Minibinder substitutions against a Chlamydia sigma regulatory factor-histidine kinase

The target is the sigma regulatory factor-histidine kinase from Chlamydia.

Target sequence: MTFSEGEQVFPATLQDLYPMLDFVKRAGVHCNCTQKKLSKLELACEELLLNIITHAYKGLPSTGWIRILCTETPDALLVRITDHGPAFNPITASPDIMRLDLPIEQRRIGGLGIFLAKYSVDVFDYERVNDTNVVTLTLYTKPHNS

Starting binder sequence: SLLRELRNVLRRIMRFIRILANPEDDTKTDREALKFIQSVYAAFKVQYDKVKARVIAAGLSPAQQ

Structure prediction before any mutation:
């Protein structure tokens, strides 16, 4: 099996959001993905990256960084997004969107984009490794279990 | 402001809806996700409309929020 990898580090800023998305898009061009799957991946990445840019380094003295590693296998494209912010599991930070019994002011609106991103990819994994947050987004390039 | 935040949320949800509604590579999973995410949109739209109505009743412009 042959694997393809690409890695780049970016400042965690809005100015670098489109460069980050372009990096992911270029990695996806070479995979066996439909345009719809690529669009879903790009939108999921945008939501996750925006979350890191706006929240992960809040209150810290310097601009943070984001590392993006794209790995292509015969069956999948993996995008690993790493930040050095405080521990934050986006899976557990999902909004209370089904708490219709609460006033909107009491519902957690933050994390909605991350919650929606989970519906856009085939696997969404989080781990805390060596003082970094690592999110892995997986997009299968072939029909699952086929 | 709360109104602006809700407007931005609705716009972001609509981007997911548009992608999932694309008939290319249409799957049962995508159709089920679309149905669910449309219900999420509707729930936030109700809240947006309630907040907007309060702003209008207070004599403020919703477009300026």

All structures and outcomes here are computed predictions, and none has been checked by experiment.

1. F36->V renders the binder stickier toward the target than the starting design, as modelled. On binder helix 2, valine rests against target F115 and Y119 just as phenylalanine did. Elsewhere, binder V40 reaches target F115 and binder D25 gains a salt bridge to target K37, while binder F16 and F44 lose target A117 and L112, respectively. The smaller side chain may let the helix settle more comfortably against the two target rings. This variant becomes the template, the best design so far and the base for further substitutions.

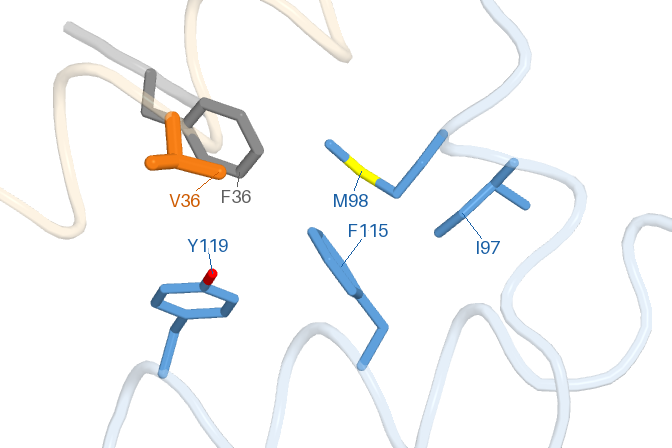
F36->V beside target I97, M98, F115 and Y119, with the old side chain in gray, the new one in orange and target residues in blue. Only one of the repeated predictions is pictured each time, with dashes for its possible hydrogen bonds; the description keeps to bonds found in a majority of the models.

2. In the event of D30->Y/A43->Y/F44->E, affinity for the target will probably fall steeply. In the template, these helix 2 residues form salt bridges with target K36 and K40 (D30), touch target L100 (A43) and cover target I97 and I104 (F44). The variant cannot be placed reliably. Removing an acid from two lysines and putting one beside isoleucines are both plausible costs. The template stays.

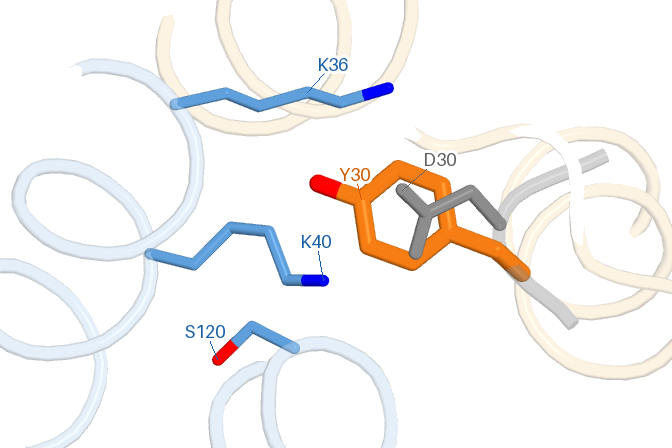
D30->Y near target K36, K40 and S120, with the variant laid onto the template's pose.

3. Predicted affinity after F16->L/I19->V/E24->W stands above that of the template. On binder helix 1, L16 keeps target L43, L116 and S120 and exchanges target E47 for Y119. Binder V19 holds target S39 and K40 but no longer reaches L43. In the binder's loop, W24 only grazes target K36, where glutamate made backbone hydrogen bonds, although binder D26 gains a salt bridge to that lysine. Leucine may fit its largely nonpolar site better, but no single substitution can take the credit. All three are carried forward.

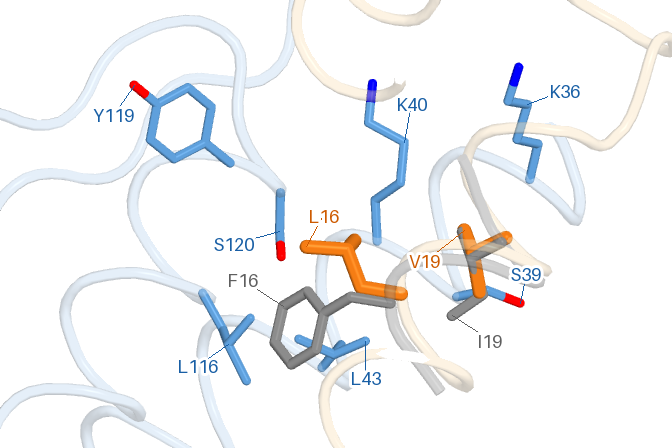
F16->L/I19->V among target S39, K40, L43, L116, Y119 and S120.

4. Annotation for the binder: L2->G/L6->R is predicted to make it bind the target far worse. Both leucines, at the start of helix 1, lie against target I104, and binder L2 also meets target E105. Glycine keeps no lasting contact, while arginine still touches target I104 and hydrogen bonds to its backbone. That bond apparently cannot make up for the lost nonpolar cover, and glycine may also fray the helix. Neither substitution is kept.

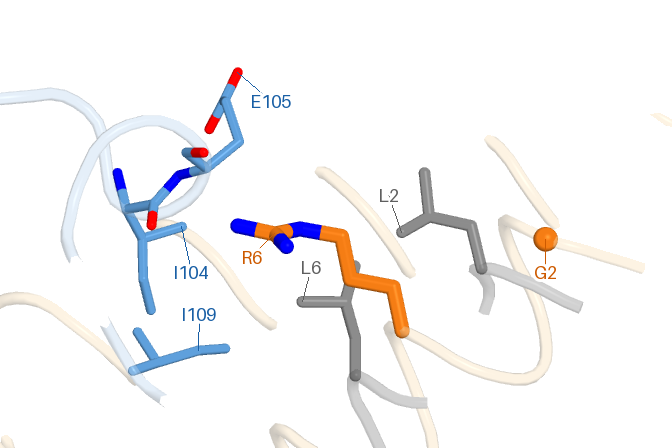
L2->G/L6->R near target I104, E105 and I109, with the old binder laid onto the new pose.

5. V19->S/V36->K renders the binder less sticky toward the target in the prediction. Binder S19 trades valine's packing against target S39 and K40 for a hydrogen bond to S39. The new lysine at binder position 36 still lies against target Y119, and binder D26 loses its salt bridge to target K36. A charge beside the target's aromatic patch could be costly to shield from water, though this step does not separate the two substitutions. The template is unchanged.

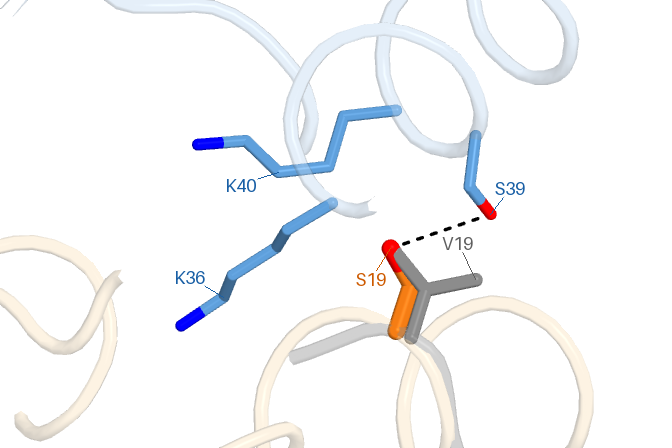
V19->S beside target K36, S39 and K40.

6. With L16->R/N22->E, affinity for the target is expected to drop sharply. In the template, binder L16 sits among target L43, L116, Y119 and S120, and binder N22 touches target K36 and makes a backbone hydrogen bond to it. No dependable bound arrangement emerges for the variant. Forcing a long, charged arginine into a mostly nonpolar site seems the likelier cause. Both substitutions are dropped.

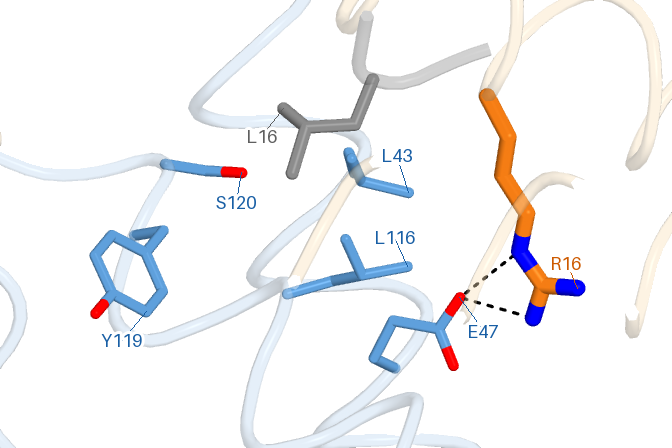
L16->R among target L43, E47, L116, Y119 and S120.

7. Computed affinity after N22->L/I37->T stands far below that of the template. Binder N22 had held target K36 from the loop, and binder I37 had rested on target F115 and Y119 from helix 2. The variant's placement is too uncertain to read new contacts. Leucine may disfavor the loop shape that asparagine allows, and threonine offers the rings less nonpolar surface, so either could contribute. The template stays.

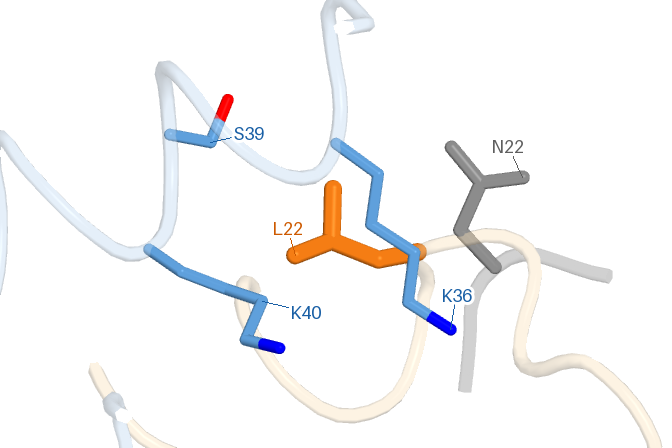
N22->L near target K36, S39 and K40, with the variant laid onto the template's pose.

8. Annotation for the binder: R12->Y/T27->S/V40->F makes it bind much worse, as computed. In the template, binder R12 forms a salt bridge with target E47 and leans on target L112, binder V40 touches target F115, and binder T27 has no consistent partner. The variant finds no convincing position on the target. Tyrosine cannot replace the charge pair and phenylalanine may crowd target F115, and both look more consequential than the conservative loop change. None is carried forward.

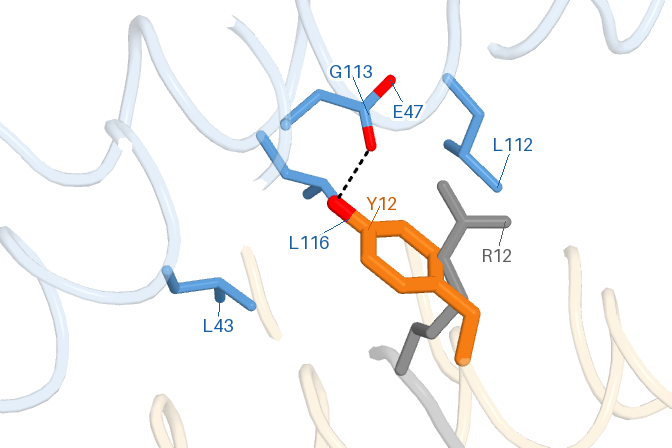
R12->Y beside target L43, E47, L112, G113 and L116.

9. L6->S/N22->D/D25->E leaves the modelled binder less sticky toward the target. Binder S6 hardly reaches target I104, which leucine covered. Binder D22 stays against target K36 but loses its backbone hydrogen bond. Binder E25 keeps the hydrogen bond to target T34 and the salt bridge to target K37 and adds a backbone hydrogen bond to target K36, while binder D26 loses its salt bridge there. With gains and losses mixed in the loop, the missing leucine is a reasonable suspect. The template is retained.

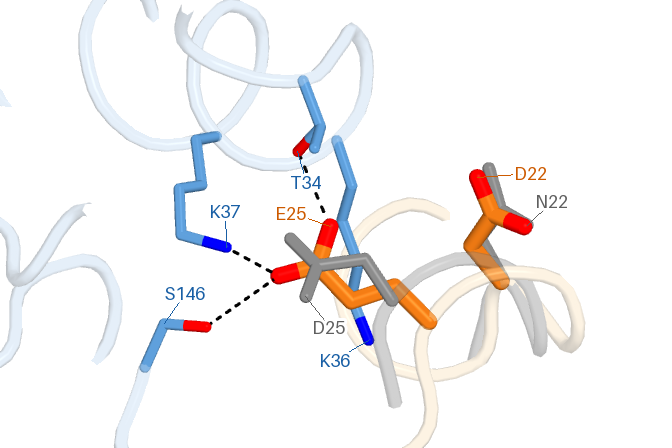
N22->D/D25->E near target T34, K36 and K37.

10. In the event of E5->D/R12->L, affinity will probably decrease greatly. On helix 1 of the template, E5 only brushes target I109, whereas R12 pairs with target E47 and touches target L112. The variant yields no trustworthy complex. As in step 8, an uncharged residue at binder position 12 accompanies a large predicted loss, which suggests that the salt bridge matters, although neither step changes it alone. The template stays.

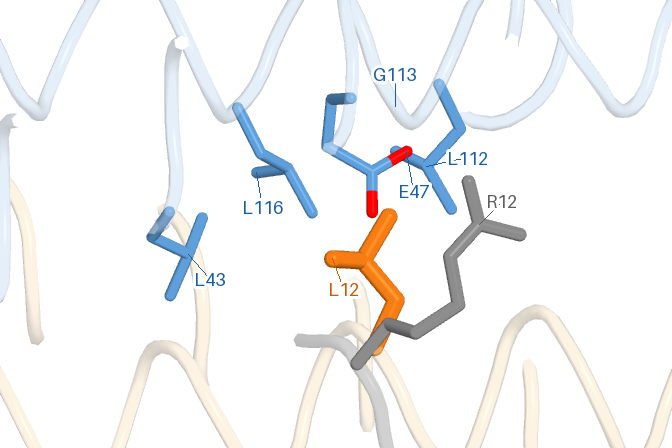
R12->L beside target L43, E47, L112, G113 and L116.

11. Modelled affinity after V9->A/W24->E stands above that of the template. Binder A9 on helix 1 keeps only a trace of valine's contact with target L112, and binder F44 loses target I104. In the loop, the return to glutamate replaces a glancing contact with hydrogen bonds to target K36, involving the backbone of each partner. Those bonds are the more evident source of improvement, but a contribution from alanine cannot be excluded. Both substitutions enter the template.

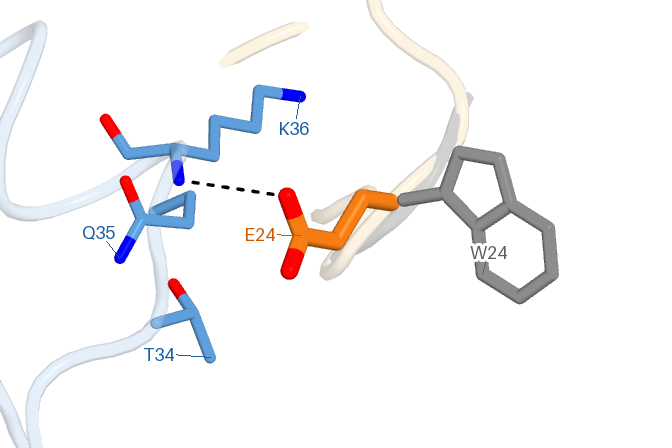
W24->E beside target T34, Q35 and K36.

12. Annotation for the binder: V19->I/I37->M makes little difference to predicted binding. Binder I19 adds target L43 to valine's contacts with S39 and K40, and binder M37 covers target F115 and Y119 as isoleucine did. Binder F44 meanwhile loses target I97. Both sites seem to accept a similar aliphatic side chain, unless opposing effects cancel. The template keeps V19 and I37.

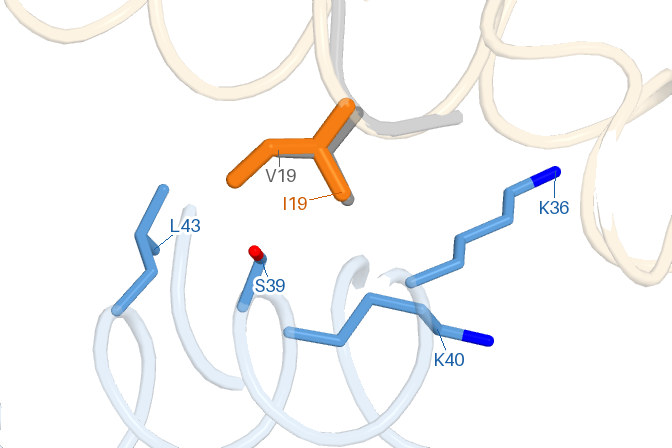
V19->I beside target K36, S39, K40 and L43.

13. D30->L/V36->W/V40->F is predicted to render the binder far less sticky toward the target. On helix 2 of the template, D30 bridges target K36 and K40, while V36 and V40 meet target Y119 and F115, respectively. How the variant would sit is unresolved. Leucine cannot pair with the lysines, and two large rings may overfill the space against the target's aromatics. This echoes steps 2 and 8, again without isolating a cause. The template is unchanged.

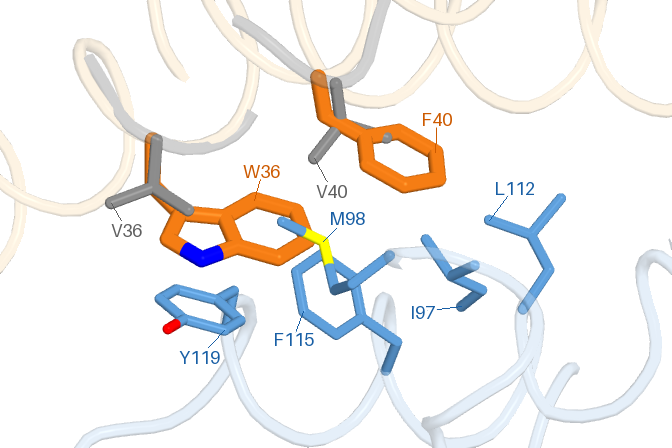
V36->W/V40->F near target I97, M98, L112, F115 and Y119, with the variant laid onto the template's pose.

14. With V19->S/K50->M, affinity for the target will probably stay about where it is. Binder S19 again swaps packing against target S39 and K40 for a hydrogen bond to S39, and binder I13 picks up target L116. Binder position 50, on helix 2, has no stable contact as either lysine or methionine. Serine thus appears tolerable at position 19, which points toward V36->K as the liability in step 5, albeit on a different template. Neither substitution is adopted.

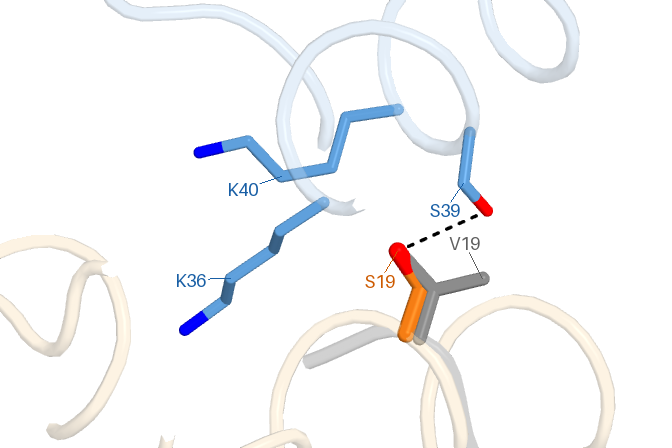
V19->S with target K36, S39 and K40.

15. Predicted affinity after L16->A/D25->E/D30->S stands far below that of the template. Binder A16 scarcely reaches target L43 and L116, where leucine packed against both and against S120. Binder E25 and S30 have no lasting partners, so the aspartates' links to target T34, K36, K37 and K40 disappear. Binder L20 and E24 also lose backbone hydrogen bonds to target K36. Since binder E25 stayed engaged in step 9, the emptied nonpolar site and the missing charge at position 30 are likelier reasons for the loop letting go. The template stays.

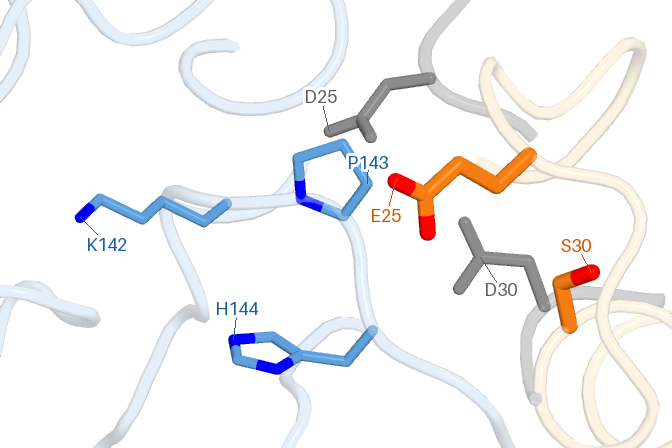
D25->E/D30->S with target K142, P143 and H144, with the old binder laid onto the new pose.

16. Annotation for the binder: E24->R/A33->V is expected to make it bind the target worse. Binder R24 gives up glutamate's hydrogen bonds and only skims target K36. On helix 2, binder V33 makes fuller contact with target Y119 than alanine did. The lost bonds, and a positive charge near the target's lysines, plausibly outweigh that packing, in keeping with step 11. Neither substitution is kept.

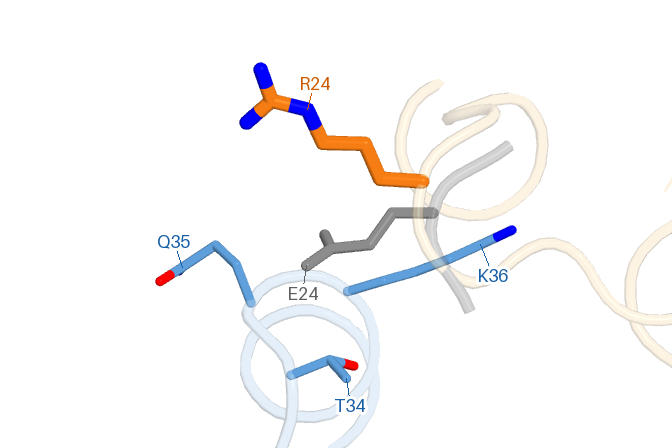
E24->R beside target T34, Q35 and K36.

17. I13->L/R15->K/I37->F renders the binder much less sticky toward the target, as computed. Binder L13 keeps isoleucine's contact with target L112. Binder K15 still touches target L43 but lacks arginine's salt bridge to target E46. Binder F37 adds target L116 to F115 and Y119, while binder L16 loses target S120. The shorter reach of lysine and a ring wedged into the interface could both hurt, though these modest contact changes do not fully explain so large a loss. The template is retained.

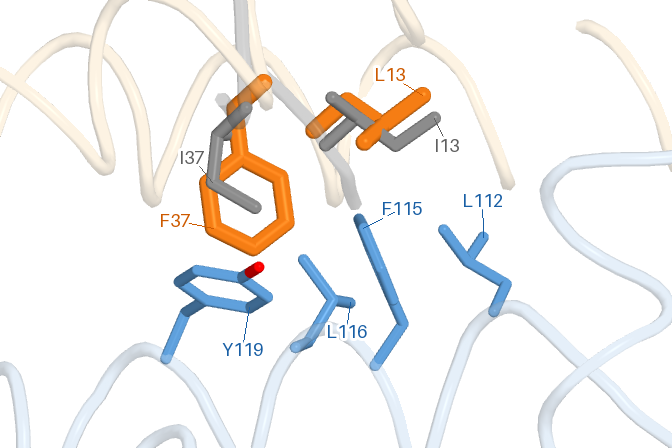
I13->L/I37->F among target L112, F115, L116 and Y119.

18. In the event of L2->Y/N22->E, affinity is expected to stay roughly put. Binder Y2 extends leucine's contact with target I104 to R107 and I109, binder E22 keeps asparagine's packing and backbone hydrogen bond with target K36, and binder E24 gains target T34. The added contacts bring no evident benefit. Glutamate seems acceptable at binder position 22, which supports L16->R as the main problem in step 6. The template stays.

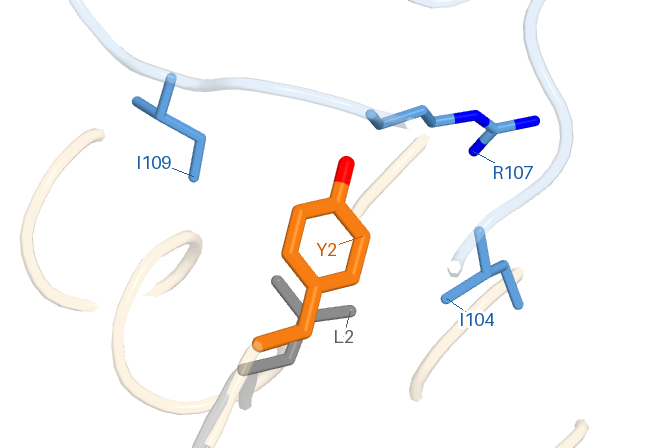
L2->Y beside target I104, R107 and I109.

The best design overall is the template from step 11, which is predicted to bind far better than the start. It carries V9->A/F16->L/I19->V/F36->V, with position 24 back at its starting glutamate.

Final binder sequence: SLLRELRNALRRIMRLIRVLANPEDDTKTDREALKVIQSVYAAFKVQYDKVKARVIAAGLSPAQQ

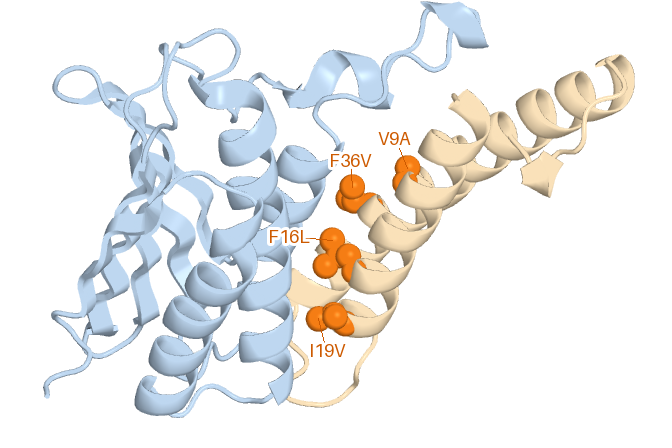
The whole final complex, with the target in pale blue, the binder in pale orange and the side chains that differ from the start as orange spheres.

Against this target's nonpolar surface, the predictions favor aliphatic side chains of moderate size. Binder L16 fills the site between target L43, L116 and S120, binder I13 meets target L112, and binder V36, I37 and V40 cover target F115 and Y119. Toward the far end of the helices, binder L2, A43 and F44 rest on target I104, L100 and I97, respectively, and keeping binder L6 also appears favorable. Only the preference for valine over phenylalanine at position 36 comes from a lone substitution, so the other preferences are inferred from combinations.

Around that core, the predictions favor complementary charges. Binder arginines at 12 and 15 pair with target E47 and E46, and binder R54 pairs with target E105. The target's K36, K37 and K40 call for an acidic stretch, with binder D25 and D30 supplying salt bridges and binder E24 joining L20 and N22 in backbone hydrogen bonds to target K36.

There appears to be latitude at binder positions 19 (valine, isoleucine or serine), 2 (leucine or tyrosine), 22 (asparagine or glutamate) and 37 (isoleucine or methionine). The predictions disfavor variants that replace binder R12, R15 or D30, put arginine or alanine at 16, place a positive charge at 24 or 36, strip the leucines from the start of helix 1, or bring bulky aromatics to 36, 37 or 40.